The target is a probable 4-hydroxybenzoyl CoA thioesterase from Pseudomonadota.

Target sequence: MTQHPDSDTAREAARFVVERRVRFEDCDPAGIVFFPNYLRMLNSVVEDWLESLGYPWTELVSVRRMGTPTAQLDTRFLAPSVFGETLRWELSIEKLGNASLVLNHLASGKDKPRLSARQVIVATSLDNHKSIAWPDDVRGAIARFMENRDA

Starting minibinder sequence: GEFTFRAEIGDEYSPELKKHMFKRFEEFFEELEEEIEENDDMELRAVNFDPDDNKVYFIIVIN

The two are predicted to dock like this:
């Protein structure tokens, strides 16, 4: 009864963590972050994450001739962010598909969460703009991250 | 293909900040619609602003 493999592997998803400071330019006249600037930060976290796996964006574009456009973005604006605070961004992988990836994002301030998002990206050829399978080495690196091997 | 965007604004935003956020969403989508009209390969579809439920969504179709 006591040895259930799922319970031994039921742990928090592996996470990539970076910080971003909210700058004056990120905020609108109401003094809170204007929502496209949250999305710009979110994209930068994805790029930093790929680089941490060994795949800087310049290599993906220049050598692999691939991009990862977003197909779906579901965002919850949980609390306003203001100039001068630091946001702790956490990225985890919900699902690794053949040509797609489902990411979860959480941006937190010092006291509480500010934004959560669920993002679907699709590996896409920059030559013909059609979806492609993840290259085997990239897929392997993502899978190792999900298993917490590189963290 | 399609790009879908959905957002929900939580209760930690005051009623006045929620109203501000919806106004900013509307302004953003008006600018986005103008840019899409300049691009024959794109179509803005299914735009919905639901302030009673604190939700917004839209779909961009890329041909």

All structures and effects on binding here were computed, not measured, and reflect how a structure prediction model judged the interface.

The first candidate, F28V in the binder's first helix, was predicted to improve binding. Phe28 had rested against the target's Phe35 and Pro36. The valine sat against Phe34 and Phe35 instead, and the binder's Arg24, a turn away, now reached Phe35 too. A smaller hydrophobic side chain may have let the helix settle more comfortably against this aromatic patch. This design became the parent.

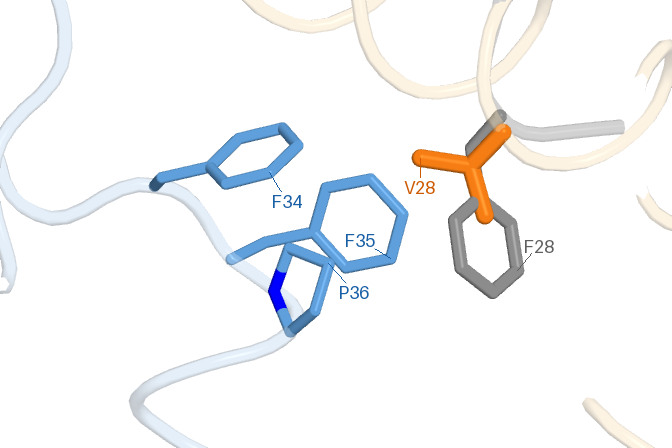
F28V beside target Phe34, Phe35 and Pro36, with the old side chain in gray, the new one in orange and target residues in blue. Only one of the repeated predictions is pictured each time, with dashes for its possible hydrogen bonds; the discussion ignores those that don't recur across predictions.

R24N, on the same helix, left predicted binding about the same. The arginine's salt bridge to target Asp28 became a hydrogen bond from asparagine, and the contacts with target Phe34 and Phe35 survived. A neutral polar partner apparently served Asp28 about as well as a positive charge. The parent kept Arg24.

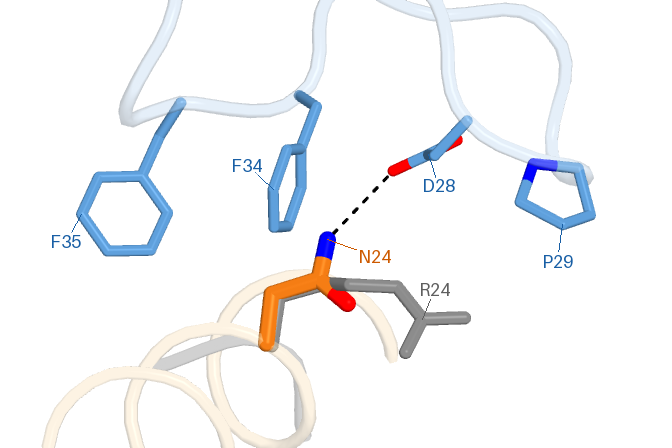
R24N with target Asp28, Pro29, Phe34 and Phe35.

A7Y, in the binder's first strand, was expected to reduce affinity. Ala7 had touched only Phe77 of the target, whereas tyrosine also reached Leu39 and Thr75. This binder strand paired with a target strand through backbone hydrogen bonds, so a bulky ring may have crowded the junction, costing more than its extra contacts returned. The substitution was dropped.

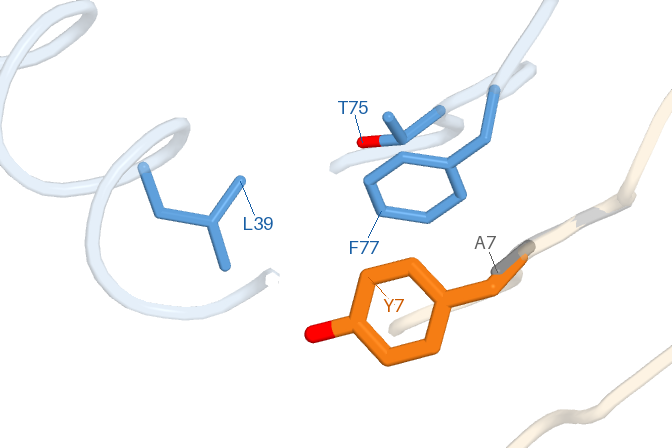
A7Y among target Leu39, Thr75 and Phe77.

Further along the first helix, I36V came out level with the parent by the score. Neither isoleucine nor valine made a lasting contact with the target, which fits a conservative trim outside the interface having little effect. It was not carried forward.

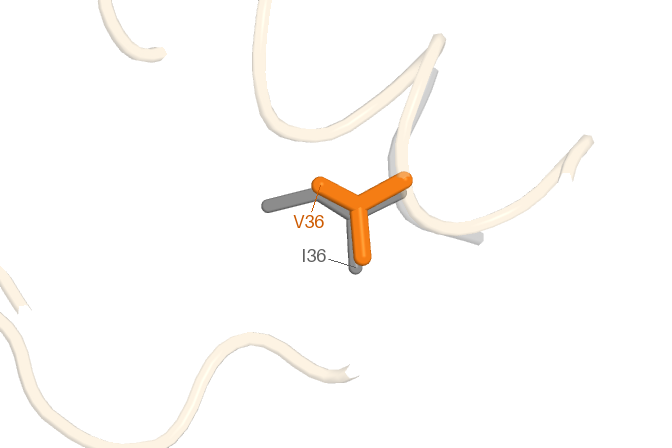
I36V, with no target residue near enough to be drawn.

R6E/Y13S was predicted to impair binding severely. In the parent, Arg6 in the first strand made backbone hydrogen bonds with target Leu73 and Thr75 and lay against Asp74. Tyr13, in the loop after that strand, covered target Phe77, Leu78, Ala79 and Pro80 and hydrogen bonded to the Ala79 backbone. The candidate could not be placed reliably on the target, so there were no new contacts to read. Putting an acid beside Asp74 and removing the tyrosine ring were both plausible causes, and neither substitution was kept.

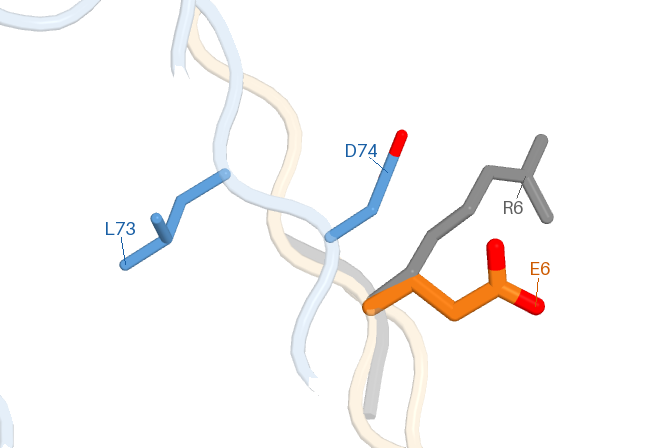
R6E next to target Leu73 and Asp74.

T4I, also in the first strand, made no appreciable difference to expected affinity. The backbone hydrogen bonds to target Ala71 and Leu73 remained, and isoleucine added a contact with Gln72. Both side chains are beta-branched and suit a strand, and the position seemed to contribute mainly through its backbone. Thr4 stayed.

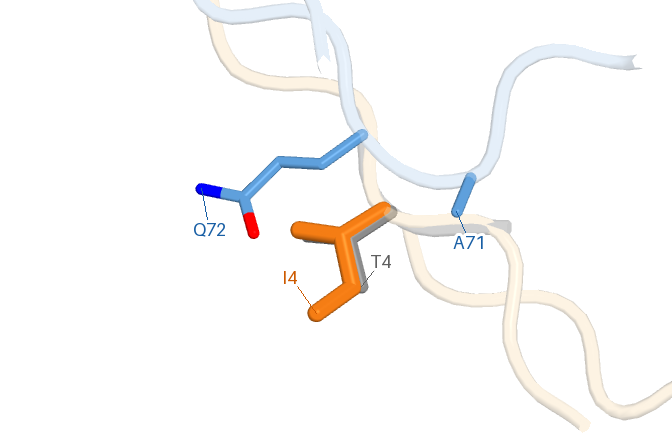
T4I alongside target Ala71 and Gln72.

The L17A candidate was inferior to the parent by the score. Leu17, early in the first helix, had leaned on target Pro80, while alanine made no consistent contact with the target. A methyl group was probably too short to cover the nonpolar proline ring, and the leucine was retained.

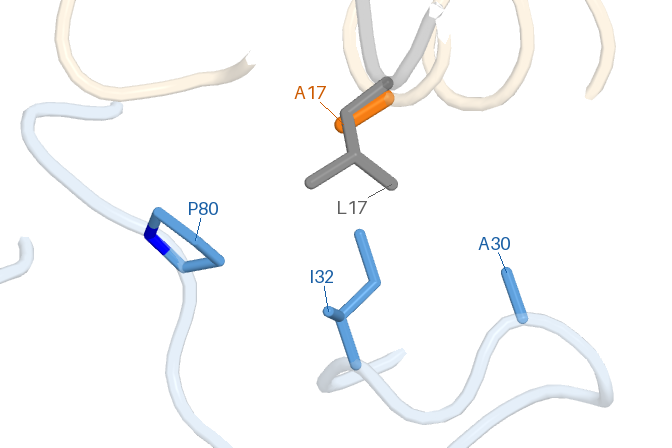
L17A near target Ala30, Ile32 and Pro80.

With R6S/R24E, predicted binding was essentially unchanged. Ser6 preserved the backbone pairing and hydrogen bonded to target Asp74, where arginine had lain against it. Glu24 gave up the salt bridge and brought a negative charge close to target Asp28, yet still touched Asp28, Phe34 and Phe35. Neither arginine appeared indispensable, although one substitution could have offset the other. The parent still carried only F28V.

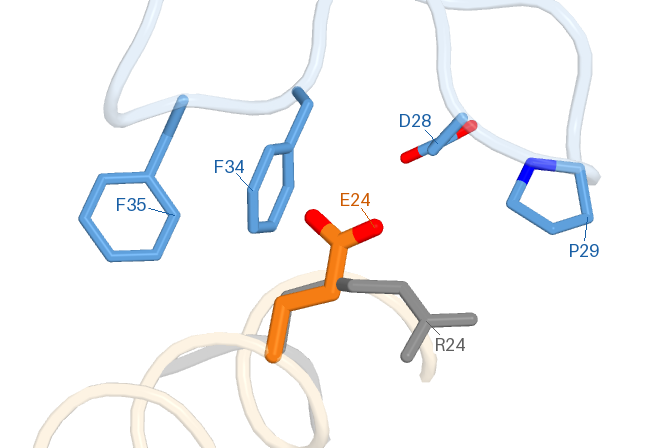
R24E facing target Asp28, Pro29, Phe34 and Phe35.

E12D/Y13I, a pair in the binder loop, was expected to reduce affinity. Glu12 had touched target Ala79 and formed a salt bridge with Lys112, but the shorter aspartate only grazed Leu78. Ile13 held on to target Phe77, Leu78 and Ala79 while losing Pro80 and the hydrogen bond to the Ala79 backbone. The binder's Arg24 also slipped off target Phe35. Both loop residues had lost reach, so either could have been responsible, and the pair was discarded.

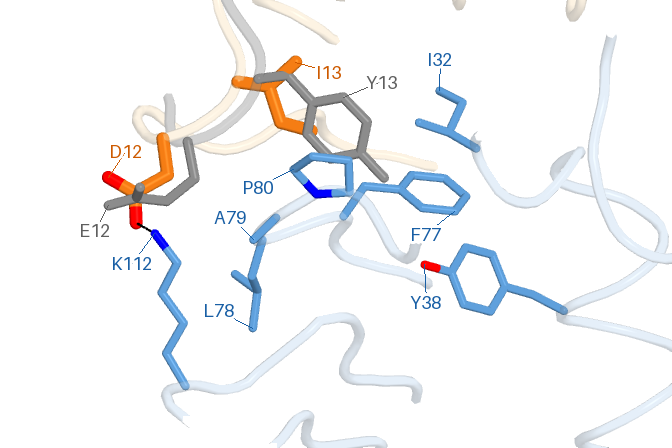
E12D/Y13I with target residues including Phe77, Leu78, Ala79, Pro80 and Lys112.

F3Y/Y13L was far inferior by the score. Near the start of the binder's first strand, Phe3 had contacted target Thr70 and Ala71, and tyrosine kept only Thr70. Leu13 retained just Leu78 from the target stretch that Tyr13 had covered. In addition, binder Glu12 lost target Ala79 and Lys112, and binder Arg24 lost target Phe35. This suggested that the loop had loosened as a whole, though the share due to F3Y could not be separated out. The parent was unchanged.

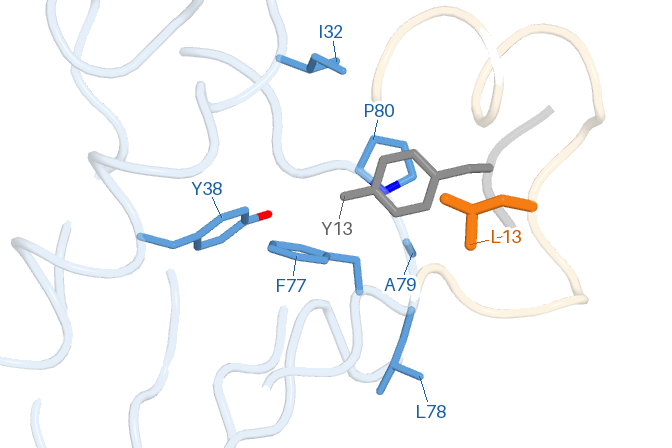
Y13L by target Ile32, Tyr38 and the stretch from Phe77 to Pro80.

For E8D/Y13M, the prediction was a large impairment of binding. Asp8 maintained the strand's backbone hydrogen bonds to target Thr75 and Phe77 and gained a salt bridge with Arg76. Met13 touched target Phe77, Leu78 and Ala79, but missed Pro80 and had no hydroxyl to offer the Ala79 backbone. Elsewhere, binder Val28 picked up target Pro36, while binder Glu12, His20 and Arg24 lost target Ala79, Ala30 and Phe35, respectively. The new salt bridge evidently did not make up for the rest, and the candidate was set aside.

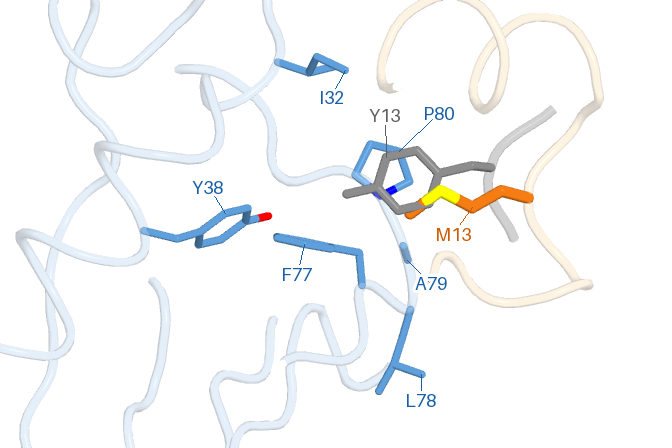
Y13M with target Ile32, Tyr38, Phe77, Leu78, Ala79 and Pro80.

A7G/R24E was expected to enhance affinity. Where Ala7 had pressed on target Phe77, glycine only brushed Thr75 and Phe77, and the binder's nearby Phe5 now packed against both. Glu24 again replaced the salt bridge with a like charge near target Asp28 while keeping Phe34 and Phe35. Removing the methyl group may have made room for the Phe5 ring, which would fit the poor result with tyrosine at position 7. However, A7G was not tested alone, so the gain belonged to the pair. Both joined F28V in the new parent.

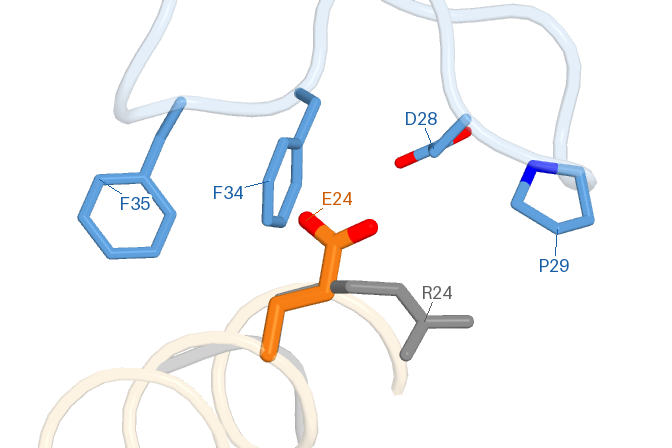
R24E shown against target Asp28, Pro29, Phe34 and Phe35.

Made on that parent, G7N/Y13E was predicted to impair binding greatly. No trustworthy bound arrangement emerged, leaving only inference. Asparagine put a side chain back where space seemed tight near target Thr75 and Phe77, and glutamate replaced an aromatic ring with a charge beside a largely nonpolar stretch of the target. Neither was adopted.

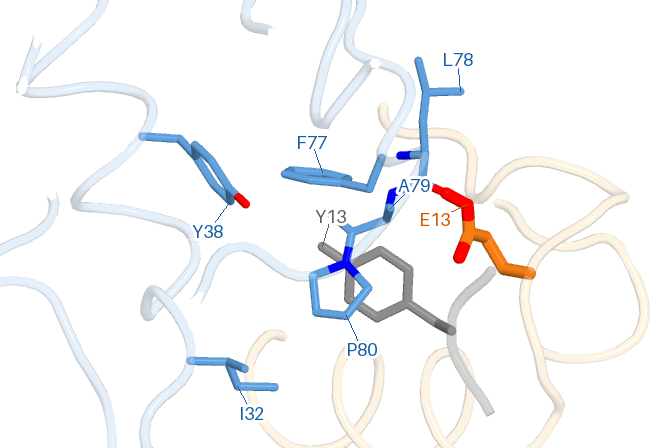
Y13E near target Ile32, Tyr38 and residues Phe77 through Pro80.

Y13M on its own was inferior by the score. As before, methionine kept target Phe77, Leu78 and Ala79 but lost Pro80 and the hydrogen bond to the Ala79 backbone. Binder Glu12 let go of target Ala79 and Lys112, and binder His20 no longer rested against target Asp28, although Val28 gained target Pro36. This candidate isolated position 13 and suggested that hydrophobicity alone was not enough there. The rigid tyrosine ring probably both spanned the site and steadied the loop around it, and Tyr13 remained in the parent.

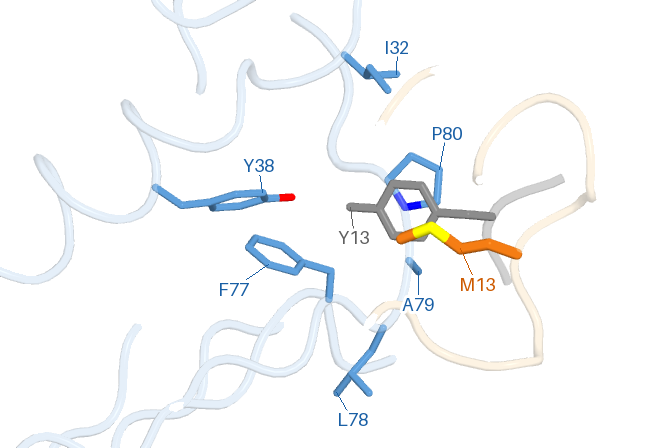
Y13M beside target Phe77 through Pro80, with Ile32 and Tyr38 also drawn.

F5I/E24H was expected to reduce affinity sharply. Phe5 had lain across target Leu73, Thr75 and Phe77, whereas isoleucine scarcely reached Leu73. His24 removed the like charge, hydrogen bonded to target Asp28 and the Phe35 backbone, and added Ile32 to its contacts. Along the binder helix, Leu17 and Met21 gained target Ile32, Val28 traded target Phe34 for Pro36, and His20 lost its packing against target Asp28. Since the helix mostly gained contacts, losing the Phe5 ring seemed the likelier cause, but histidine could not be cleared. The candidate was rejected.

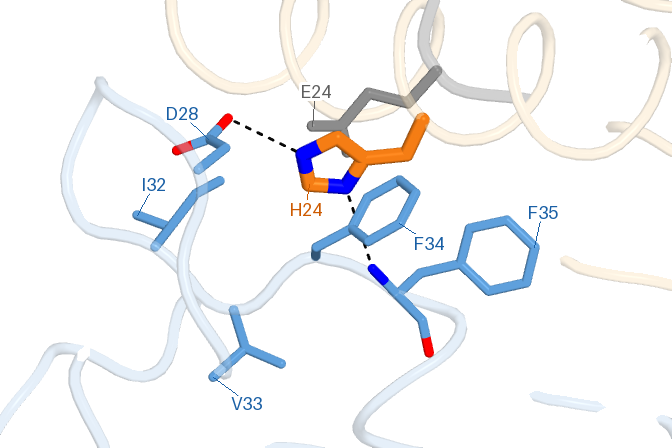
E24H among target Asp28, Ile32, Val33, Phe34 and Phe35.

T4I came up again on this parent, and predicted binding held about steady. Isoleucine once more touched target Gln72 while preserving the backbone hydrogen bonds to Ala71 and Leu73. The added contact brought no evident benefit in either background, and threonine was kept.

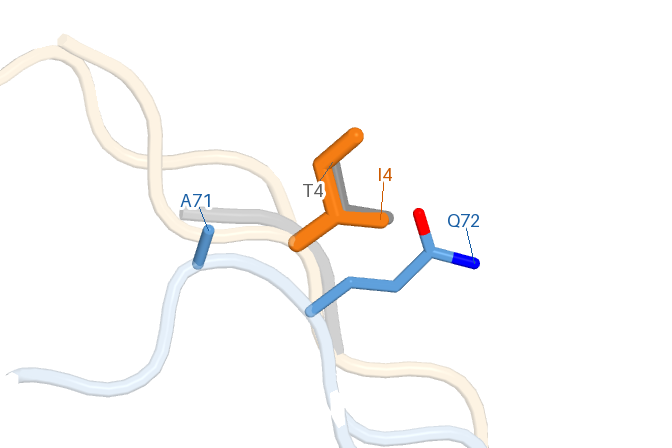
T4I with target Ala71 and Gln72.

E24N/Y57E was superior to the parent by the score. Asn24 offered target Asp28 a hydrogen bond in place of a neighboring negative charge and stayed against Phe34 and Phe35, while binder His20 gained a contact with target Ile32. Position 57, in the binder's third strand, had no stable target contact as either tyrosine or glutamate. Relief of charge repulsion was a reasonable explanation, although glutamate had been tolerated at position 24 and asparagine had earlier only matched arginine. An indirect effect of Y57E, which the contacts would not explain, also remained possible. Both substitutions were kept.

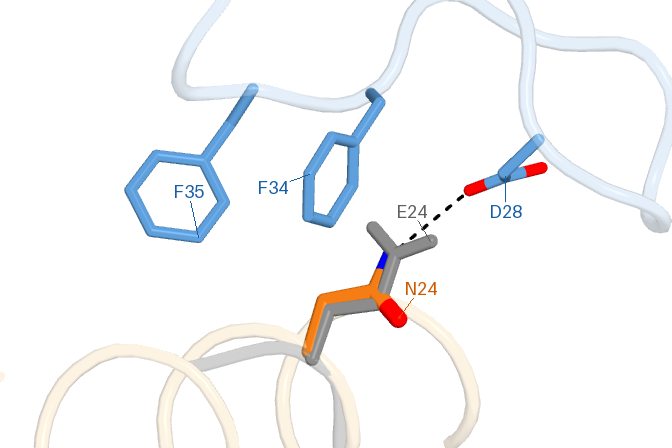
E24N beside target Asp28, Phe34 and Phe35.

That candidate was the best design overall. It carried A7G/R24N/F28V/Y57E relative to the start, was far superior to it by the score, and had a confidently predicted interface.

Final sequence: GEFTFRGEIGDEYSPELKKHMFKNFEEVFEELEEEIEENDDMELRAVNFDPDDNKVEFIIVIN

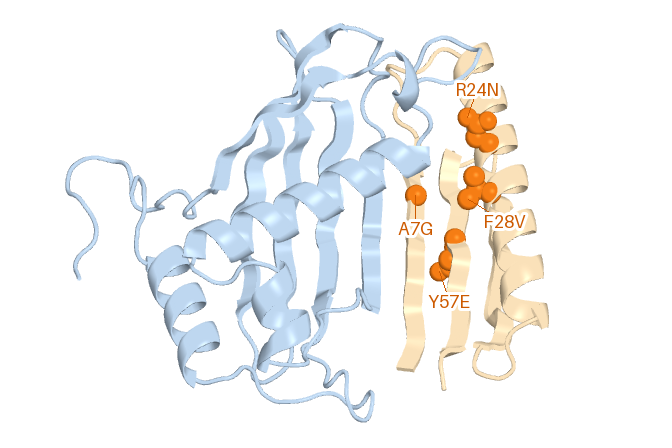
The whole final complex, with the target in pale blue, the binder in pale orange and the side chains that differ from the start as orange spheres.

For this target, the predictions favored a binder strand paired along target Ala71 to Phe77, held by backbone hydrogen bonds from binder positions 4, 6 and 8 and from Gly10 just beyond. Position 4 accepted threonine or isoleucine. Position 6, facing target Asp74, accepted arginine or, in a paired substitution, serine. The strand's packing face did best with an aromatic Phe5 over target Leu73, Thr75 and Phe77 and a minimal residue at position 7. In the binder loop, they favored Tyr13 spanning target Phe77 to Pro80, with Glu12 long enough to reach target Lys112. Every candidate that replaced Tyr13 fared worse, and its packing persisted in the final model even though its hydrogen bond did not.

On the binder helix, the favored arrangement had Leu17 reaching target Pro80 and a compact Val28 against target Phe34 and Phe35. The polar His20 and Asn24 hydrogen bonded to target Asp28, with no apparent need for a salt bridge. Binder Met21 and Phe25 also contacted target Phe77 but were never varied. The predictions argued most directly against bulk at position 7, replacing Tyr13 and shortening Leu17. On the weaker evidence of paired substitutions, they also discouraged removing the Phe5 ring, shortening Glu12 and placing an acid opposite target Asp74.